# Designing a minibinder for tagatose 1,6-diphosphate aldolase

A phenylalanine near the N-terminus of bacterial tagatose 1,6-diphosphate aldolase is the landmark of this site. It projects from a strand, and the starting 63-residue minibinder gathers nonpolar side chains around its ring.

Target sequence: MKFQMDIAPNISTAPLDPGPLKEGELRLELAEFTPHAIHQVPTYHFRMIDAQSGSEAGSINLRLGWDENLTLYAGHFGYGVDEAFRGRRYASRSVTLLKPLAQQHGYTHLWITCNPENIASRRSCELAGAEFIGTVDLPESSQYYARGMRQKCRYRLEVA

Starting binder: METVELESDDDDEDLIRRAARRLREIFGDNLDFRVSKVGSIFVLRWRKRGESEWPIAIIEPIR

Structure prediction before any mutation:
Amino acid sequence: MKFQMDIAPNISTAPLDPGPLKEGELRLELAEFTPHAIHQVPTYHFRMIDAQSGSEAGSINLRLGWDENLTLYAGHFGYGVDEAFRGRRYASRSVTLLKPLAQQHGYTHLWITCNPENIASRRSCELAGAEFIGTVDLPESSQYYARGMRQKCRYRLEVA
Amino acid sequence: METVELESDDDDEDLIRRAARRLREIFGDNLDFRVSKVGSIFVLRWRKRGESEWPIAIIEPIR
Repeated sequence: MKFQMDIAPNISTAPLDPGPLKEGELRLELAEFTPHAIHQVPTYHFRMIDAQSGSEAGSINLRLGWDENLTLYAGHFGYGVDEAFRGRRYASRSVTLLKPLAQQHGYTHLWITCNPENIASRRSCELAGAEFIGTVDLPESSQYYARGMRQKCRYRLEVA
Repeated sequence: METVELESDDDDEDLIRRAARRLREIFGDNLDFRVSKVGSIFVLRWRKRGESEWPIAIIEPIR
């Protein structure tokens, strides 16, 4: 029986200059680099800006670390796109724009998770080129379990 | 970061022994280990003697 062992990377967690993050009309604007309020890891917080309207279309955060919570349950990204801007692939395009920044921190791949019923997020993972690895049951101690969630889909994103 | 393939004859103890052997090949012989299981996934915590951090290795079946 074959298994894959993912060994914790030797990554840097000090902030780097992401440079310009734009693709078509989409631009990511760094709002802050602060610990994630829940996961308590160094985190880039970006706004998704639609350059044609100048409006904020959503947000994405990139979490730096390699612990059990990030690799199994939370993933390295959190994102949301405002309803008025859905259908433009902003989530997957934002994930793709952030791959070089993750590589600069030392990652070769990242994890993205979502609830199994979140079809939009699963589609965004697929569009960003992430591979579906499987589902994991949430432990009863998880903040997700306390919120009524029971499983997470896990996607692996190559960034090197 | 390194991803390594492992084979085992369906014995959890053998799998963890092979994982630990591979980590010793990469990082040296002086390692401590702790393991936990989440469904079909193993979380192998390891460290070099004298270090305070416990990096993890995630071991899961290839589908």

All structures and binding effects described here are computed predictions, and none has been measured.

At the start, the binder's first and fourth strands form backbone hydrogen bonds with the target's N-terminal strand. The binder's helix helps cover target Phe3, Met5 and Ile7, while its middle strands reach target Glu68 and Leu72. Each variant is made from the running best, initially the starting binder, and compared with it. All substitutions, and all residues not marked as the target's, belong to the binder.

## The paired strands and their surroundings

Q: Does F27Y/S36K/I62E leave the target bound more firmly than the running best does?

A: No, far less firmly, according to the prediction. On the helix, Phe27 rests against target Ile7, which the more polar Tyr27 only grazes. Lys36 adds a salt bridge from the second strand to target Glu68, and Glu62 in the tail keeps the backbone bond to target Lys2. However, Val4 loses its backbone bond and packing with target Met5, so weaker strand pairing may outweigh the new bridge.

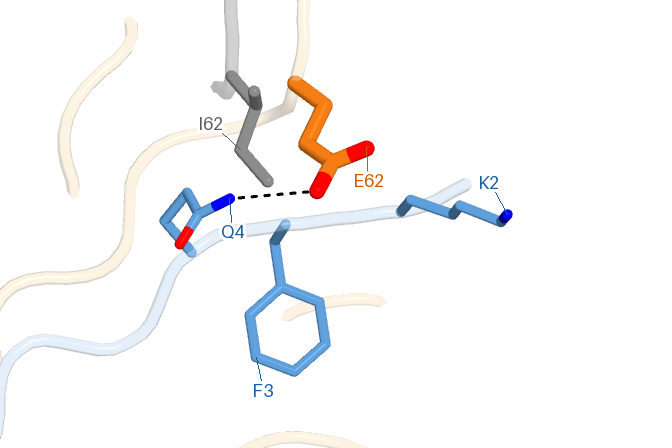
I62E beside target Lys2, Phe3 and Gln4, with the old side chain gray, the new one orange and target residues blue. The close-ups each come from a single predicted structure, whose polar contacts are dashed; the text follows the consensus of the predictions, so the two can differ.

Q: Is the E7M/L15E variant a poorer binder than the running best?

A: Yes, it is predicted to be poorer. Glu7 on the first strand lies against target Lys2, whereas Met7 finds no lasting partner. Glu15 on the helix still meets target Phe3, but a carboxylate probably suits that ring less well than leucine does. Val4 again loses its hold on target Met5.

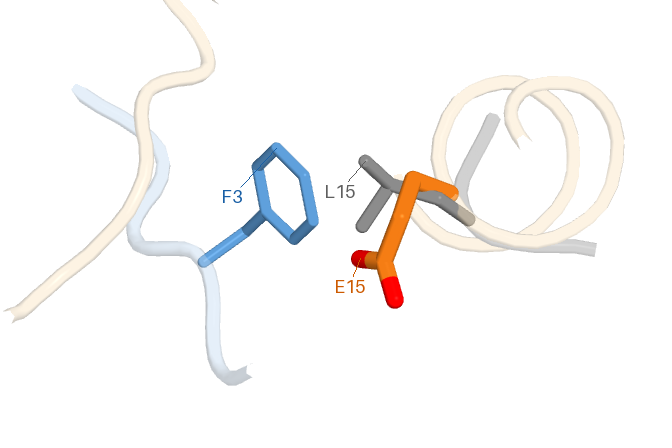
L15E next to target Phe3.

Q: Does the design bind worse after E2L/E5K/A19P?

A: Yes, it is expected to bind far worse. The contacts do not explain this: Leu2 adds packing against target Ile7 and Pro9, position 5 stays peripheral, and Pro19 meets target Met5 more fully than alanine does. Position 19 lies in the helix, however, where proline's missing amide hydrogen may destabilize the fold.

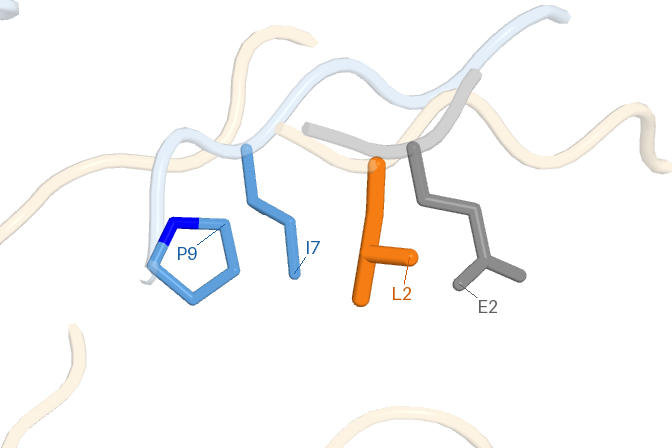
E2L with target Ile7 and Pro9.

Q: Would V4L/L31V/I56P help or hurt the interaction?

A: It would hurt the modelled interaction greatly. Leu4 still touches target Met5 but loses the backbone bond that valine makes. On the fourth strand, Pro56 keeps the contacts with target Ala8 and Trp66 and gives up target Asp67. Position 31 has no stable contact either way. Valine and isoleucine favor strands, so replacing them may loosen the pairing.

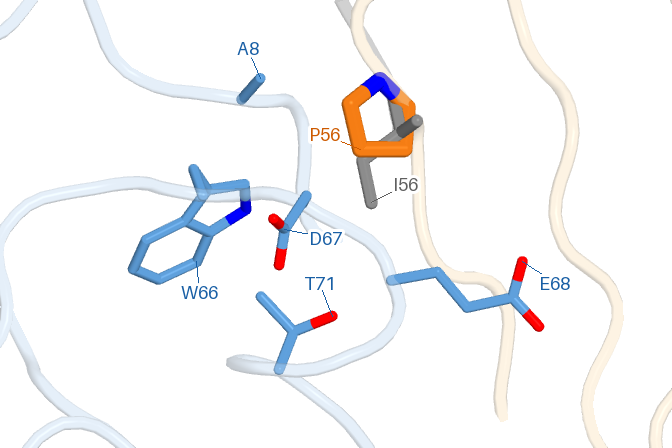
I56P among target Ala8, Trp66, Asp67, Glu68 and Thr71.

Q: Compared with the running best, does I26V/V38L have improved binding?

A: No, predicted binding declines. Shortening Ile26 on the helix removes a faint contact with target Ile7. Val38 on the second strand sits against target Leu72, but the longer Leu38 only brushes it, and Val43 loses contact with target Glu68. Shape may matter more here than added bulk.

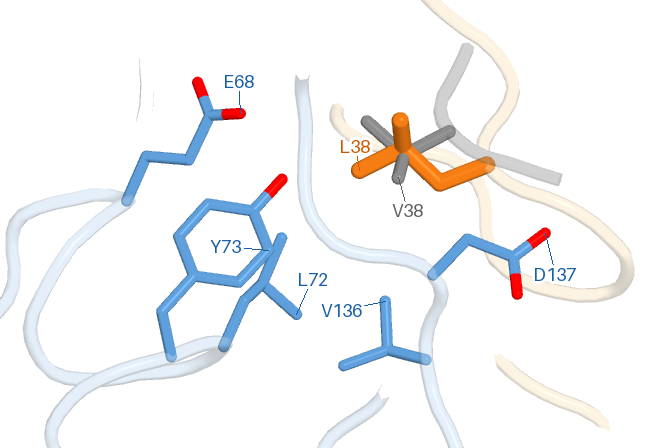
V38L near target Leu72, Tyr73 and Val136.

Q: Is the E2N/I62E variant a gain or a loss for binding?

A: It is a predicted gain and becomes the running best. Asn2 keeps the backbone pairing with target Ile7, adds hydrogen bonds to that residue's backbone and to target Thr108, and lies against target Ile7 and Pro9. Glu62 preserves isoleucine's contacts with target Lys2, Phe3 and Gln4, while neighboring Arg63 gains a salt bridge to target Glu131. Either end of the binder could account for the improvement.

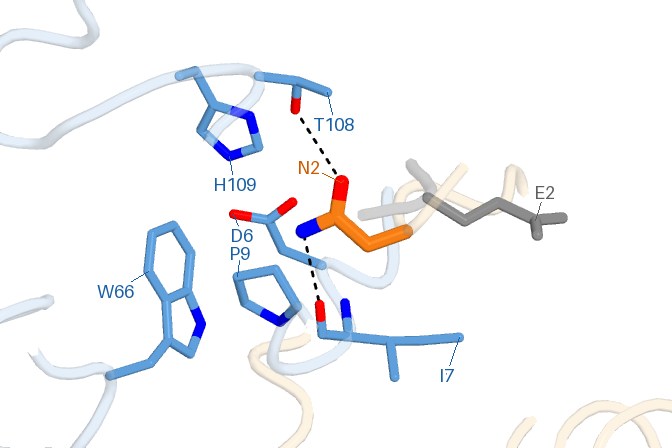
E2N with target Ile7, Pro9, Thr108 and His109.

## The fourth strand and its neighbors

Q: Does L23V/R45H/A57R leave the target more firmly bound?

A: No, the prediction is for much looser binding, with no reliable placement on the target. In the running best, Leu23 on the helix and Ala57 on the fourth strand cover target Met5 and Ile7, and Arg45 on the third strand pairs with target Glu68. Arginine is probably too large and charged for position 57, and histidine is a short, mostly neutral substitute in a salt bridge.

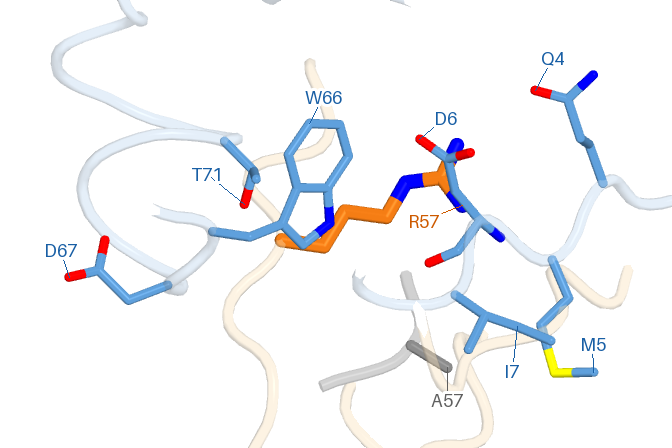
A57R, with the variant laid onto the earlier design's pose, near target Met5, Asp6 and Ile7.

Q: Is L15W/P61W a poorer binder than the running best?

A: Yes, it is computed to be far poorer. Leu15 and Pro61 both contact target Phe3, and Pro61, at the end of the fourth strand, also meets target Met1. The variant's binding arrangement is too uncertain to read, but two tryptophans plausibly overcrowd the ring.

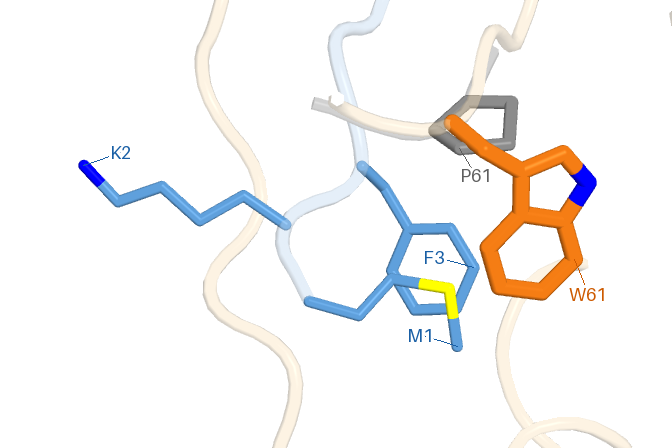
P61W beside target Met1, Lys2 and Phe3.

Q: Is binding worse after R45L/E60Q?

A: Yes, predicted binding is far worse, and no dependable complex emerges. The running best has salt bridges from Arg45 to target Glu68 and from Glu60, on the fourth strand, to target Arg154. Both replacements are neutral, which suggests that at least one of these charge pairs matters.

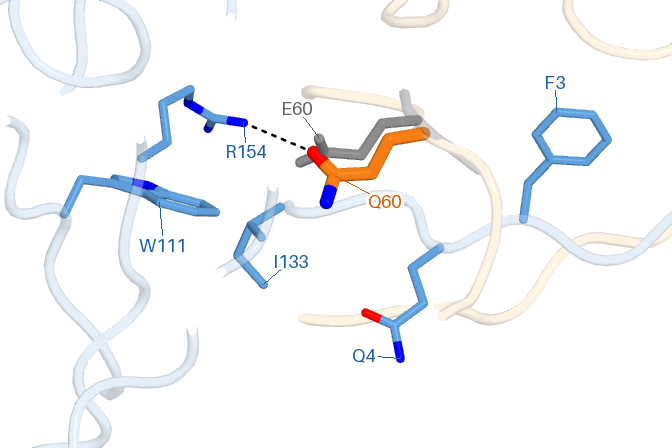
E60Q near target Gln4, Trp111 and Arg154.

Q: Would I41V/E60G help or hurt?

A: It is expected to hurt badly, and the binder's position is left unresolved. Ile41 on the third strand contacts target Leu72, which valine may be too short to reach. Glycine removes the charge facing target Arg154, and its flexibility may weaken the backbone pairing with target Gln4.

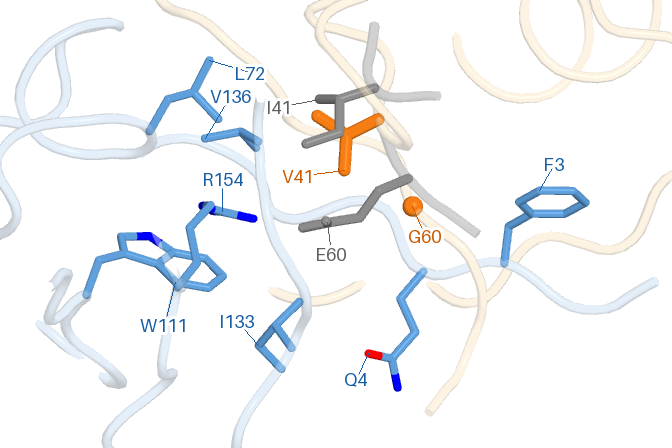
E60G and I41V with target Gln4, Leu72, Trp111 and Arg154.

Q: Does the L6F/E7L/E60K variant improve on the running best?

A: No, computed binding declines sharply, with no trustworthy bound structure. In the running best, Leu6 pairs with the backbone of target Phe3 and touches target Met5, while Glu7 meets target Lys2. Lys60 would put a positive charge opposite target Arg154. Repulsion is a reasonable explanation, though the first-strand substitutions may contribute.

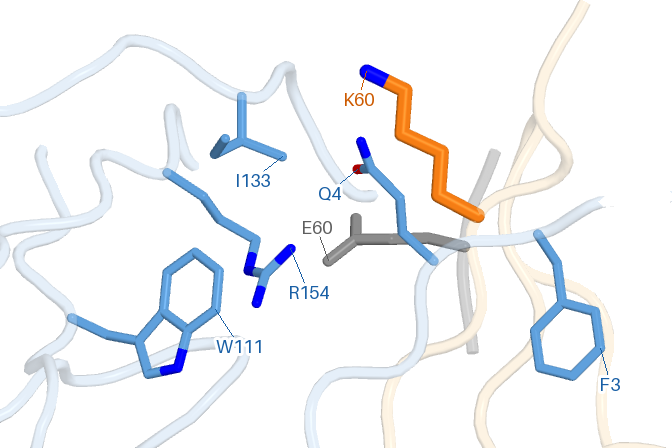
E60K near target Gln4, Ile133 and Arg154.

Q: Is A57F/I58T a gain or a loss?

A: It is a large predicted loss, and the new contacts cannot be assigned with confidence. Ala57 fits against target Met5 and Ile7, where a phenyl ring probably lacks room. Ile58 pairs with the backbone of target Asp6 and leans on target Leu72, to which threonine would offer less nonpolar surface.

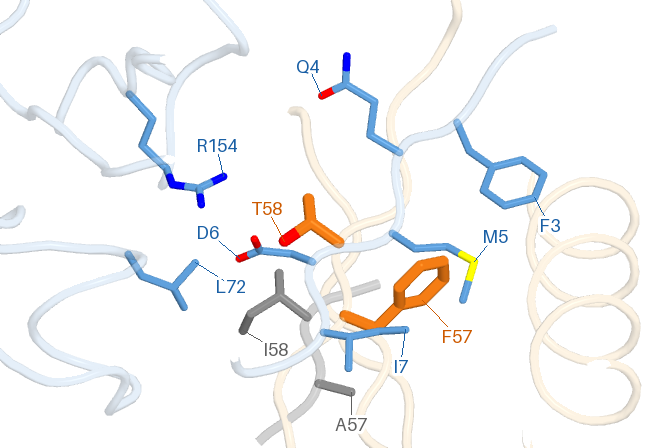
I58T and A57F among target Met5, Asp6, Ile7 and Leu72.

## The target's helical patch and the binder's ends

Q: Does S8A/V43L/I56L hold the target more firmly than the running best does?

A: Yes, more firmly in the prediction, and all three substitutions carry forward. On the third strand, Leu43 keeps valine's contact with target Glu68 and also reaches target Leu72, although Ile41 lets go of that residue. Leu56 retains target Ala8 and Asp67 but loses target Trp66. The binder's Ala8 keeps serine's backbone bond to target Met1. Better filling of the helical patch may be the reason, but no substitution is tested alone.

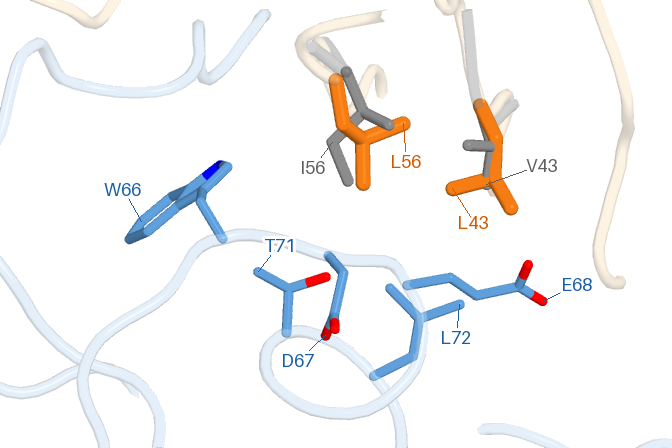
I56L and V43L beside target Trp66, Asp67, Glu68 and Leu72.

Q: Is the N2K/E13R/V35P variant a poorer binder?

A: No, it is predicted to be better and becomes the running best. The binder's Lys2 keeps only the backbone pairing with target Ile7, while its Met1 gains packing against target Ile11, Trp66 and Tyr107. Positions 13 on the helix and 35 on the second strand make no persistent target contact before or after. Leu56 loses its backbone bond to target Ala8, and Ala57 leaves target Ile7. The new methionine packing may help, but these mixed changes explain the result only partly.

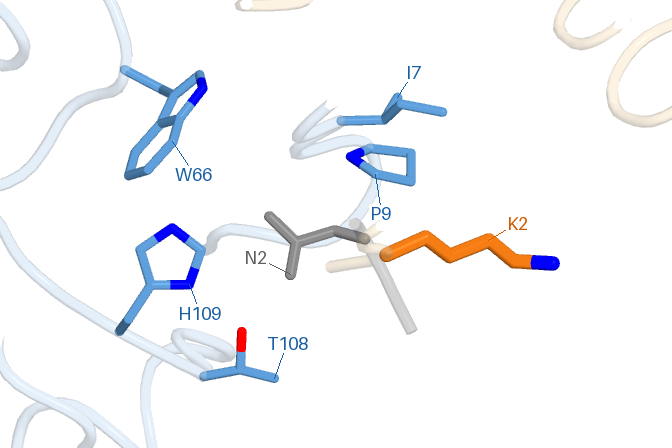
N2K near target Ile7, Pro9, Trp66 and Thr108.

Q: Does the design bind worse after L43A/E62M?

A: Yes, modelled binding is much worse. Ala43 loses target Leu72 and scarcely reaches target Glu68, whereas Met62 keeps glutamate's contacts. Elsewhere, Met1 loses target Ile11, Phe27 loses target Pro9 and Ile58 loses target Trp66, although Leu56 regains its backbone bond. A gap at position 43 is a plausible cause.

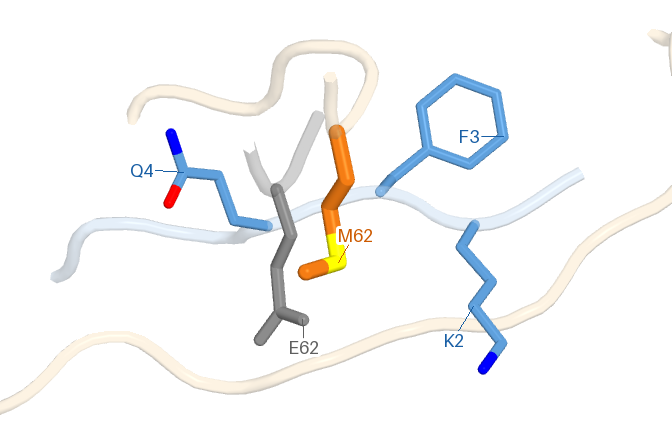
E62M alongside target Lys2, Phe3 and Gln4.

Q: Would E5R/L23I/L56F help or hurt the interaction?

A: It is predicted to hurt. Arg5 adds a hydrogen bond to target Gln4, and Phe56 gains target Trp66 and the backbone bond to target Ala8. Against that, Ile23 loses leucine's contact with target Ile7, and the binder's Met1 leaves target Ile11, Trp66 and Tyr107. The lost nonpolar packing may outweigh the additions.

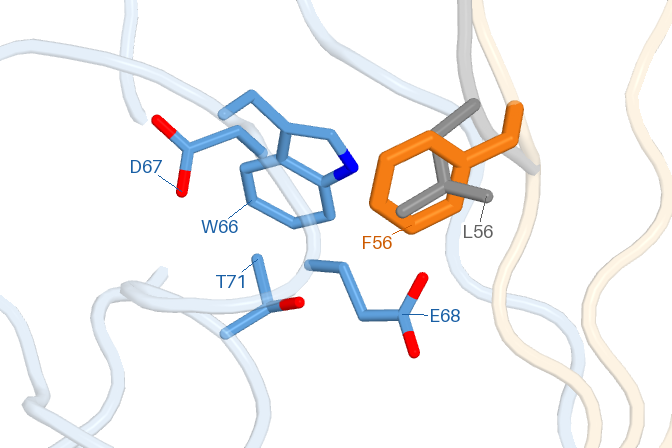
L56F with target Trp66, Asp67, Glu68 and Thr71.

Q: Compared with the running best, does V4I/L15M/E62R have improved binding?

A: No, predicted binding is on a par, so the running best stays. Ile4 keeps valine's contacts and adds target Ile7, and Met15 covers target Phe3 as leucine does. Arg62 gives up packing against target Lys2 and Phe3 and forms a salt bridge with target Glu131, which Arg63 loses. It also sits near the like charge of target Arg156. These exchanges appear to cancel.

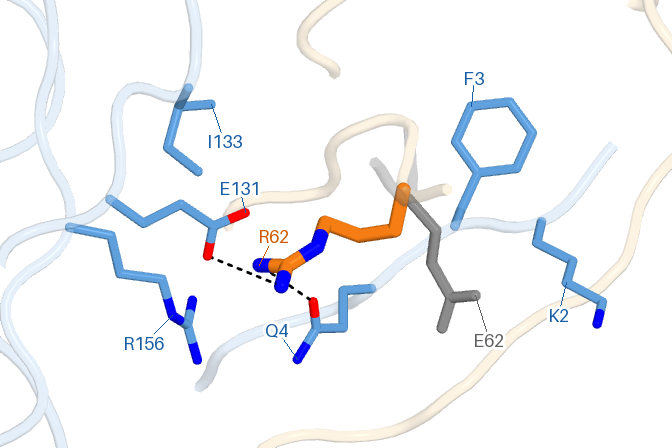
E62R among target Gln4, Glu131, Ile133 and Arg156.

Q: Is E5D/L43F/R63E a gain or a loss for binding?

A: It is a large computed loss. Glu63 cannot keep arginine's salt bridge to target Glu131, and its packing against target Ile133 fades. Phe43 still meets target Glu68 and Leu72, and Asp5 remains marginal, but the binder's Met1 loses target Ile11 and Tyr107. The charge reversal is a likely contributor, and the bulk of Phe43 may be another.

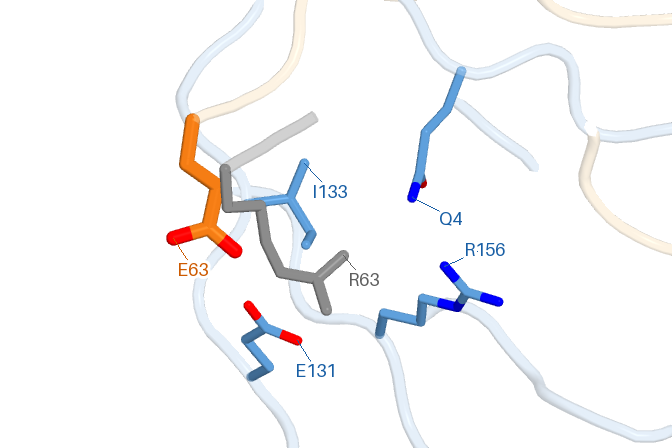
R63E near target Glu131, Ile133 and Arg156.

## The whole interface

The overall best design is the N2K/E13R/V35P variant, which differs from the start by E2K/S8A/E13R/V35P/V43L/I56L/I62E. It is predicted to bind far better than the starting binder, and its interface is modelled with confidence.

Final binder: MKTVELEADDDDRDLIRRAARRLREIFGDNLDFRPSKVGSIFLLRWRKRGESEWPLAIIEPER

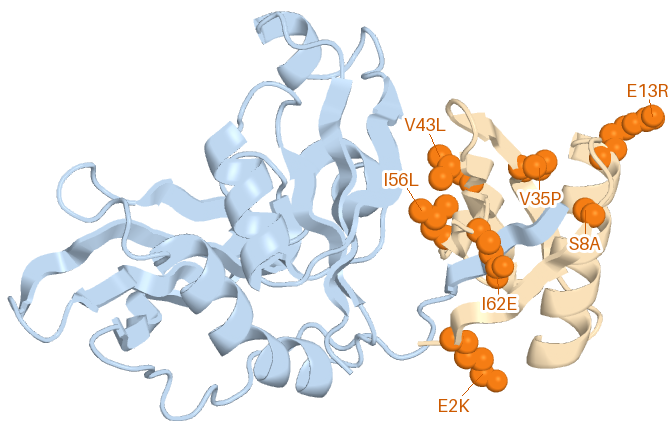
The whole final complex, with the target pale blue, the binder pale orange and side chains that differ from the start as orange spheres.

The predictions favor a binder that pairs with both edges of the target's N-terminal strand, through the backbones of positions 2, 4, 6 and 8 on one side and 58, 60 and 62 on the other. Target Phe3, Met5 and Ile7 suit a close nonpolar cover, supplied by Val4, Leu6, Leu15, Leu23, Phe27, Ile59, Pro61 and a small Ala57. Isoleucine at 4 and methionine at 15 appear tolerable.

Around that core, the predictions favor valine at 38 and leucine at 43 against target Leu72, and the binder's Met1 against target Ile11, Trp66 and Tyr107. They also favor complementary charges: Arg45 for target Glu68, Glu60 for target Arg154, and a tail arginine for target Glu131.

They disfavor bulky residues at 15, 57 and 61, charge in the nonpolar cover, proline at 19 or 56, and removal or reversal of those salt bridges. Because every variant combines substitutions, each preference for a single position remains an inference.